# Reading a nanobody interface, substitution by substitution

The target was a DUF4296 domain-containing protein: MRIFLIIFSTLLFGCSKQKPVLSQADREFASIMVEVYLANGLANQLKNGNRDSFRNVLVYDILKNNDLDTMTFNRQIKKFEQNPEKFKLLYDTINRRLEVLRGNK

The starting nanobody, numbered sequentially rather than by an antibody scheme, was: QVQLVESGGGSVQPGGSLRLSCVVSGYTSSIRIIGWFRQVPGKGLEWVSGIRVPDGTTYYADSVKGRFTISQDNAKNTVYLQMNSLKPEDTAMYYCAAITGKTRIRSLPQYWGKGTQVTVSS

The two are predicted to dock like this:
């Protein structure tokens, strides 16, 4: 009983390392998403009908700089949508970075 | 830092042509996109055309597609905007702008020229 309880407690803390965390690839994807949100914000400052065309230019450049095409980018989004805990962590990370950039703390 | 200098503006009649130049200097290796924007007094800034510097991919607003051609001469660090079939609606101050690989910009592109005036009128 005592040996089992000690081992069980140690294993429980070891198992807590299974909590979802953002991998390096996930953090890189978060950075790409921050750039995409900034590109949308930049394009939205234009008052006339060239807004969407300019946004698409910025987004295509962001994806090319990161060796991504649209299909791979969308596939990564769908992977996050299938993992709610990771998706929440990603979204919180993106929003936190965006708020810092907007001058909010 | 990056500096941009526009030239080639002027006055032409409708149907005429002009070629704008944007000479780029400074730390140019960081530039991703060079674009042309225009502004009519009292109206908002309008995107016109852009070129992705690393691979030469070109982009045009629908209002200028087929009439304007953007190109680059990397040996001269210059971007050109050939403007054909000019209309009175093309009258504006034209600005060259650069977007760098640093992505922390919250608003318009980081580096801007002072502009060159294009006037299309009879």
């Amino acid at each position: 009983m005592r040996i089992f309880l000690i081992i069980f407690s140690t294993l429980l803390f070891g198992c807590s390392k299974q909590k979802p965390v953002l991998s390096q690839a996930d953090r890189e994807f978060a950075s790409i998403m921050v750039e995409v949100y900034l590109a949308n914000g930049l394009a939205n400052q234009l008052k006339n009908g060239n807004r969407d065309s300019f946004r698409n230019v910025l987004v295509y450049d962001i994806l090319k700089n990161n060796d991504l095409d649209t299909m791979t980018f969308n596939r990564q989004i769908k992977k996050f949508e299938q993992n709610p805990e990771k998706f929440k962590l990603l979204y919180d990370t993106i929003n936190r970075r965006l708020e810092v950039l907007r001058g909010n703390k | 830092q990056v500096q941009l200098v526009e030239s080639g503006g002027g006055s032409v009649q409708p149907g005429g042509s002009l070629r704008l130049s944007c000479v780029v200097s400074g730390y140019t290796s960081s530039i991703r996109i060079i674009g042309w924007f225009r502004q009519v007094p009292g109206k908002g800034l309008e995107w016109v055309s852009g070129i992705r510097v690393p691979d030469g991919t070109t982009y045009y607003a629908d209002s200028v597609k087929g009439r304007f051609t953007i190109s680059q001469d990397n040996a001269k660090n210059t971007v050109y905007l050939q403007m054909n079939s000019l209309k009175p609606e093309d009258t504006a101050m034209y600005y060259c702008a650069a977007i760098t690989g640093k992505t922390r910009i919250r608003s318009l592109p980081q580096y801007w020229g002072k502009g060159t005036q294009v006037t299309v009128s009879s």

All structures and outcomes here came from comparing computed predictions, and none was measured.

## CDR1 and CDR3

The first mutant, R32V/R104E, was predicted to destabilize binding. In the binder's CDR1, Arg32 had formed a salt bridge with target Asp61 and a hydrogen bond with target Asn65, whereas Arg104 in CDR3 had no lasting partner. The mutant could not be placed reliably on the target. Valine can make neither polar interaction, which made position 32 the likelier cause. The starting design remained the parent sequence.

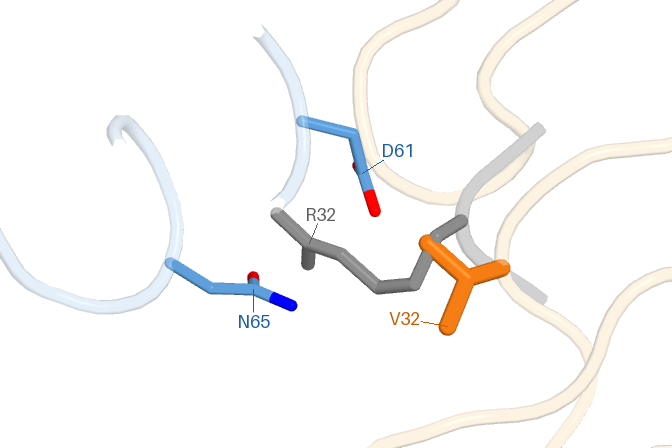
R32V is shown with target Asp61 and Asn65, with the old side chain in gray, the new one in orange and target residues in blue. The close-ups each come from a single predicted structure, whose polar contacts are dashed; the text follows the consensus of the predictions, so the two can differ.

For S107R/P109N, the call was that predicted binding went sharply up. Binder Ser107 and Pro109 had both grazed target Leu42; afterward, Arg107 only brushed target Leu38 and Asn109 had no steady partner. Those contacts hardly explained the gain. The whole binder shifted, however, bringing its Arg32 against target Asp61 and its Ile33 against target Val57 and Leu58, so the benefit may have come from seating CDR1 better. This mutant became the parent sequence.

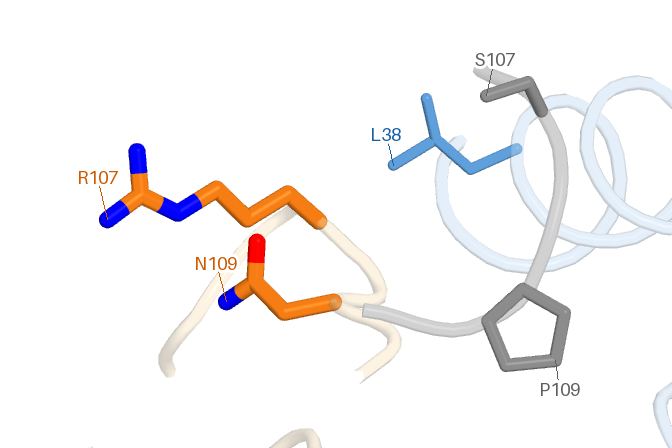
S107R/P109N is shown with target Leu38, with the old binder laid onto the new pose.

With R32K/I99L/R107I included, the binder was expected to fall far behind the parent sequence. Its Arg32 had bridged target Glu35 and Asp61, its Ile99 had rested on target Leu42 and Leu58, and its Arg107 had made only a glancing contact. No trustworthy complex emerged. Lysine keeps the charge but lacks arginine's broad guanidinium group, and leucine moves isoleucine's branch point, so either seemingly conservative substitution could have spoiled the fit. None was kept.

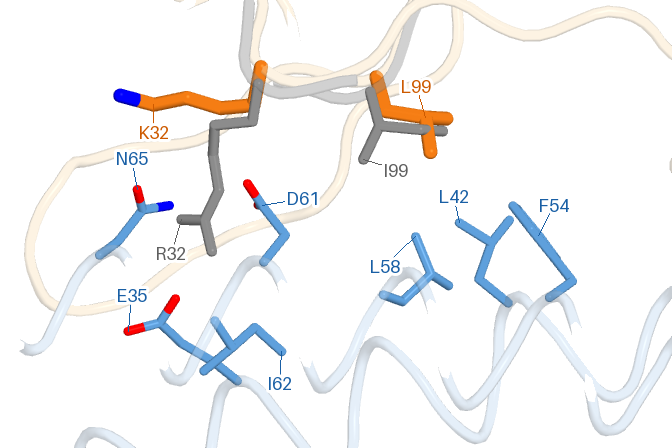
I99L and R32K are shown with target Glu35, Leu42, Phe54, Leu58, Asp61, Ile62 and Asn65.

There was reason to expect that T103K/I105T/R107D made binding stronger. Binder Lys103 reached the backbone of target Asn65 with a hydrogen bond, where threonine had only skimmed the surface. Binder Asp107 lay against target Leu101 and paired with target Lys105, while binder Thr105 gained a faint contact with that leucine. The binder's unchanged Arg106 also engaged target Glu35 and Asn66. The gain plausibly came from this wider polar network, and all three substitutions were carried forward.

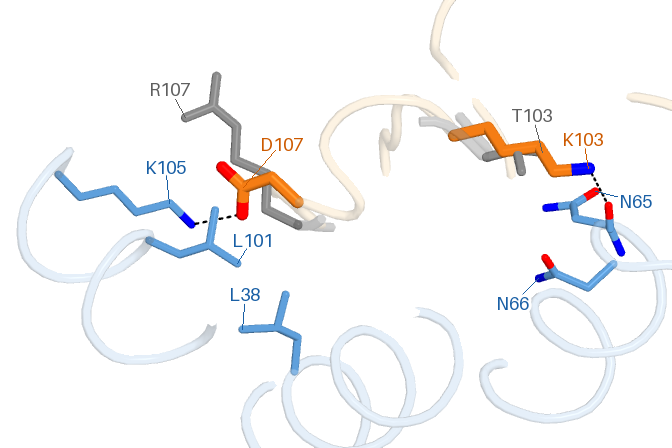
R107D and T103K are shown with target Leu38, Asn65, Asn66, Leu101 and Lys105.

Carrying R32M/I99Y/L108Y, the nanobody was predicted to bind far less readily. Methionine removed the charge that had paired with target Glu35 and Asp61. The tyrosines replaced binder Ile99, which had sat against target Leu42, Phe54 and Leu58, and binder Leu108, which had covered target Leu38 and Ala39. Lost charge and crowding were both plausible, but the mutant's placement was too uncertain to tell. It was set aside.

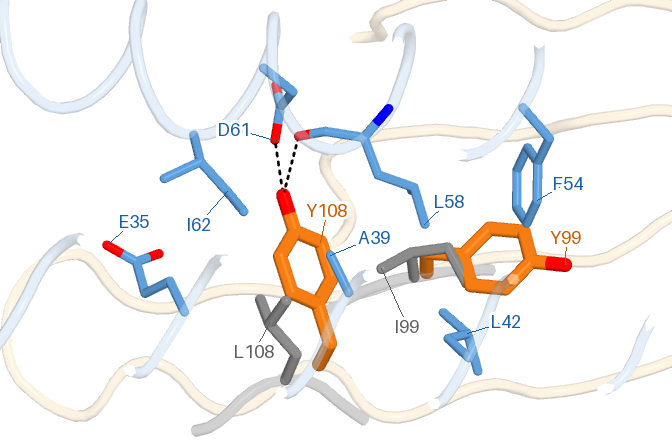
L108Y and I99Y are shown with target Glu35, Ala39, Leu42, Phe54, Leu58, Asp61 and Ile62.

K103G/N109R amounted to essentially no change from the parent sequence in predicted binding. Binder Lys103 had hydrogen-bonded to the backbone of target Asn65, and binder Asn109 to target Lys105, while neither replacement held a steady contact. Those hydrogen bonds therefore seemed dispensable, perhaps because water competes well for such partners. The parent sequence stayed as it was.

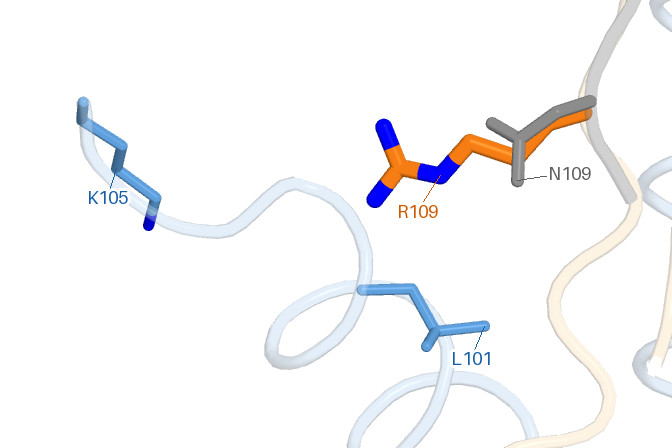
N109R is shown with target Leu101 and Lys105.

## The arginines around target Asp61

The computed verdict on R32L/R52K was that it strongly destabilized binding. Binder Arg32 and CDR2's Arg52 had both formed salt bridges with target Asp61, with the former also reaching target Glu35 and the latter hydrogen-bonding to target Asn65. The mutant had no dependable docking position. Disruption of this charged cluster was a reasonable inference, though each substitution's share was unknown, and both were dropped.

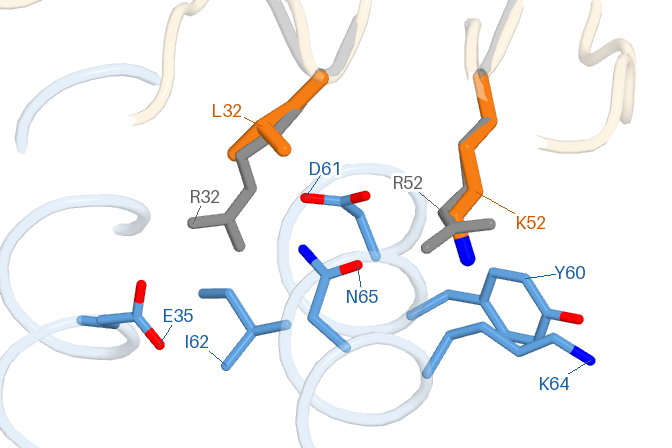
R52K/R32L is shown with target Glu35, Tyr60, Asp61, Ile62, Lys64 and Asn65, with the mutant laid onto the earlier design's pose.

## CDR3 and the surface around target Leu42

For I99L/N109S, predicted binding went steeply down. Binder Ile99 had nestled against target Leu42, Phe54 and Leu58, but Leu99 only grazed the leucines. Binder Ser109 lacked the hydrogen bond to target Lys105. Elsewhere, binder Ile33 left target Leu58 and binder Arg106 left target Glu35, although binder Lys103 gained a salt bridge with target Asp67. Since losing the hydrogen bond at position 109 had been tolerated before, the altered shape at 99 was the stronger suspect. The mutant was discarded.

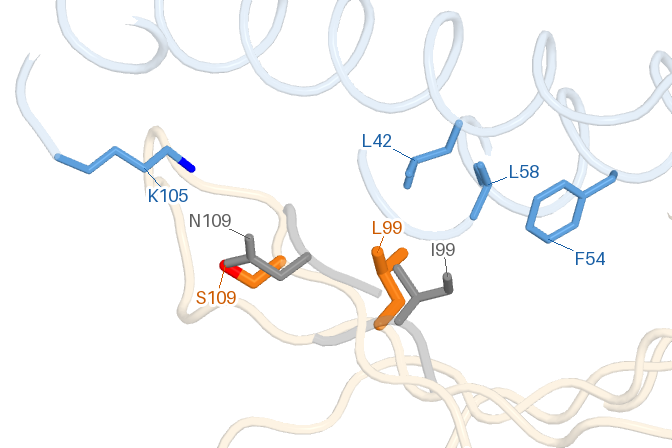
I99L/N109S is shown with target Leu42, Phe54, Leu58 and Lys105.

As long as it included L108F/Q110R, the binder was expected to underperform the parent sequence. Its Leu108 had lain on target Leu38 and Ala39, and its Gln110 had touched target Leu42 and hydrogen-bonded to target Gln45. Neither new side chain found a stable partner. Binder Ile99 also lost target Leu42, and binder Arg106 lost target Glu35, suggesting that the larger residues unsettled the loop. Neither was retained.

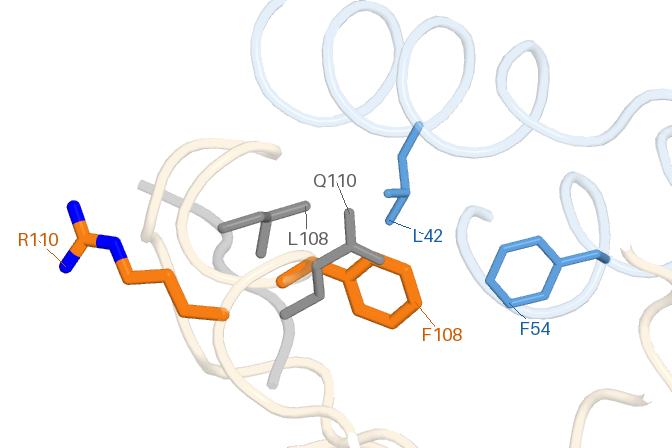
L108F/Q110R is shown with target Leu42 and Phe54, with the old binder laid onto the new pose.

The prediction for K102T/Q110I gave reason to expect stronger binding. Binder Thr102 lightly touched target Glu35, where lysine had made no steady contact. Binder Ile110 stayed against target Leu42 but gave up the hydrogen bond to target Gln45, and binder Ile99 drew away from that leucine. A nonpolar neighbor may have suited target Leu42 better than glutamine did, although the contacts did not clearly account for the gain. Both substitutions entered the parent sequence.

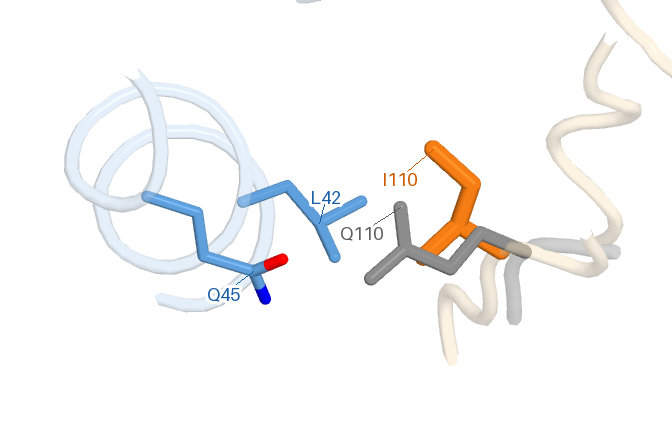
Q110I is shown with target Leu42 and Gln45.

## Charged contacts and their nonpolar neighbors

With D55E/K103R, the modelled nanobody bound the target much less readily. Binder Glu55 preserved the salt bridge to target Lys64. Binder Arg103 replaced lysine's light contacts with a salt bridge to target Glu28 and hydrogen bonds to target Asn66 and the Asn65 backbone. Meanwhile, binder Ile33 lost its packing against target Leu58, as did binder Arg52 against target Asp61. The added polar contacts may have come at the expense of central packing, and the mutant was not kept.

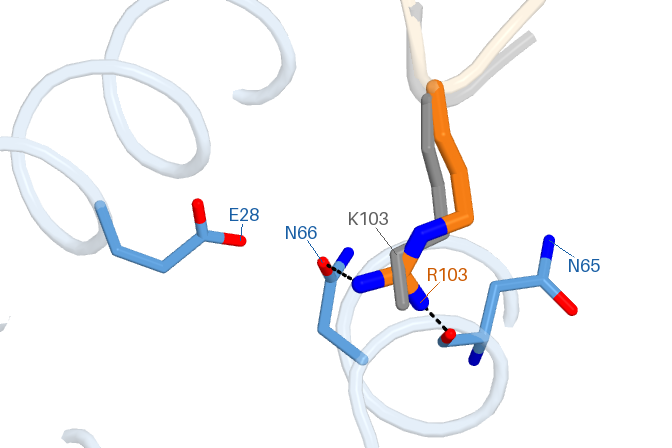
K103R is shown with target Glu28, Asn65 and Asn66.

R32N/I99M was a large predicted regression from the parent sequence. The binder's short, neutral Asn32 only skimmed target Asp61 and Asn65, losing arginine's salt bridge. Binder Met99 kept isoleucine's contact with target Phe54 but not with target Leu58, which also lost binder Ile33. Both charge pairing and nonpolar fit appeared to suffer, and neither substitution went forward.

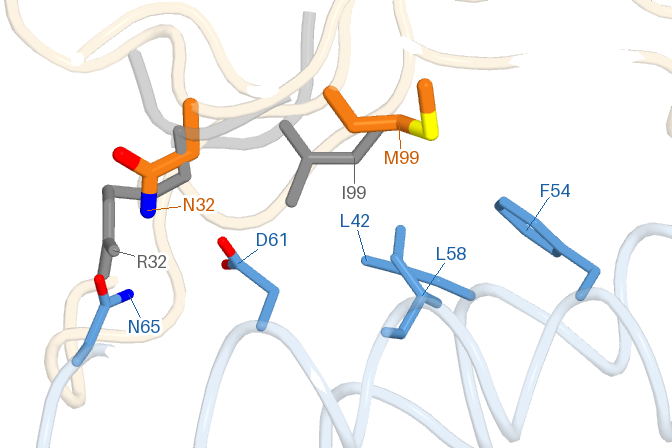
R32N/I99M is shown with target Leu42, Phe54, Leu58, Asp61 and Asn65.

The verdict on Y59R/R106S/N109L was a predicted destabilization of binding. Binder Arg106 had paired with target Glu28 and Glu35 and hydrogen-bonded to target Asn66, whereas serine merely touched target Val34. Binder Arg59 kept target Val57 but lost target Tyr60, and binder Leu109 lost the hydrogen bond to target Lys105. Salt bridges from binder Asp55 and Asp107 disappeared too. Removing a positive charge from the acidic patch probably contributed, and the parent sequence was retained.

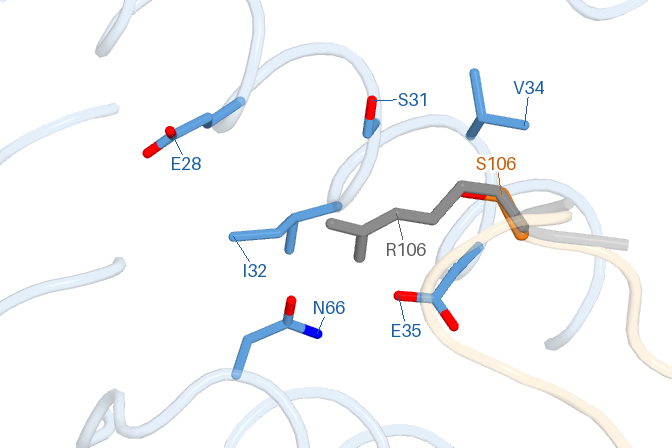
R106S is shown with target Glu28, Ser31, Ile32, Val34, Glu35 and Asn66.

The call for I99V/N109R was that predicted binding went up. Binder Val99 kept target Leu58 while releasing target Phe54, and binder Ile33 gained target Val57. Binder Arg109 traded the hydrogen bond with target Lys105 for slight contacts with that residue and target Leu42, and binder Asp107 lost its salt bridge. The contacts alone did not explain the gain. N109R had appeared in a neutral mutant earlier, hinting that valine, smaller than isoleucine but likewise beta-branched, was helpful, though it was never tested alone. Both were carried forward.

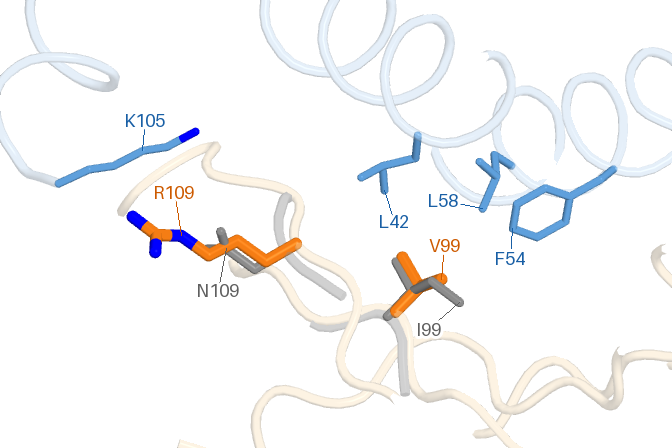
I99V/N109R is shown with target Leu42, Phe54, Leu58 and Lys105.

With R32K/Y59R in place, the binder was expected to trail the parent sequence by a wide margin. Its Lys32 still paired with target Asp61 but no longer reached target Glu35 or Asn65. Its Arg59 touched target Val57, as tyrosine had. Binder Leu108 also withdrew from target Glu35 and Ile62. Positive charge alone seemed insufficient at position 32, although Y59R could have shared the blame. The mutant was dropped.

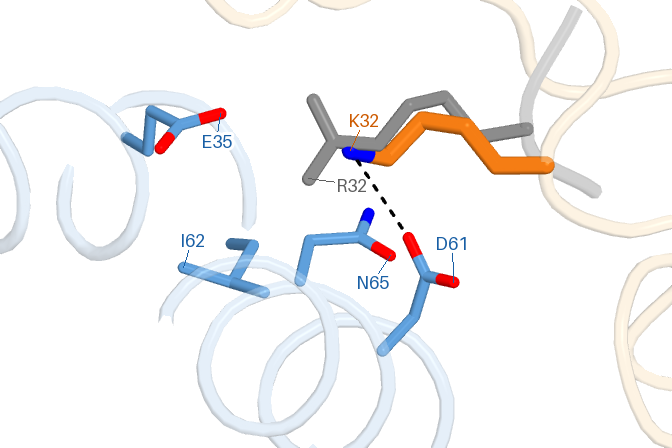
R32K is shown with target Glu35, Asp61, Ile62 and Asn65.

There was reason to expect that R32S/R52Y/V99M made binding much weaker. It removed the binder arginines that had paired with target Asp61 and put a longer, unbranched side chain where binder Val99 had met target Leu58. No credible arrangement of the complex was found, so new contacts could not be read, and the parent sequence stood.

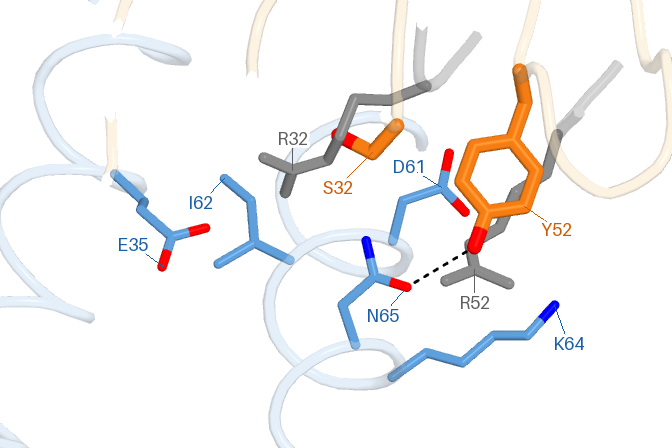
R52Y and R32S are shown with target Glu35, Asp61, Ile62, Lys64 and Asn65.

## The whole interface

The best design arose from the I99V/N109R mutant and differed from the start by I99V/K102T/T103K/I105T/S107D/P109R/Q110I, all in CDR3. Its interface was modelled with confidence, and its predicted binding was far better than the starting design's.

Its sequence was: QVQLVESGGGSVQPGGSLRLSCVVSGYTSSIRIIGWFRQVPGKGLEWVSGIRVPDGTTYYADSVKGRFTISQDNAKNTVYLQMNSLKPEDTAMYYCAAVTGTKRTRDLRIYWGKGTQVTVSS

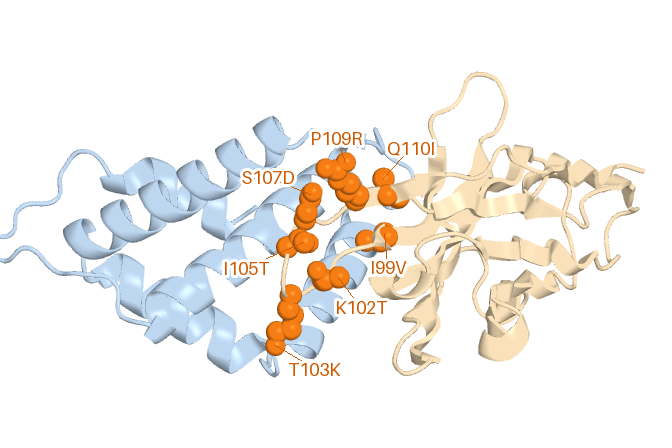
The final complex is shown with the target in pale blue, the binder in pale orange and the side chains that differ from the start as orange spheres.

The predictions favored arginines facing the target's acidic residues: binder Arg32 between target Glu35 and Asp61, binder Arg52 on target Asp61, and binder Arg106 on target Glu28 and Glu35. Every mutant that replaced one of them fared worse, even with lysine at 32 or 52, although other substitutions always came along.

Beside those charges, the predictions favored compact aliphatic side chains: binder Ile33 on target Val57 and Leu58, a beta-branched valine or isoleucine at binder position 99 on target Leu58, binder Leu108 on target Leu38, Ala39 and Ile62, and binder Ile110 on target Leu42. The binder's framework residues Phe37, Leu45, Glu46 and Trp47 covered the target's stretch from Leu46 to Val57, but were never varied.

Binder positions 107 and 109 accepted quite different side chains and looked like the places with most freedom. The predictions argued against combinations that put leucine, methionine or tyrosine at binder position 99, an aromatic ring at 108 or arginine at 59, and against gaining peripheral polar contacts at the cost of packing around target Leu58 and Asp61.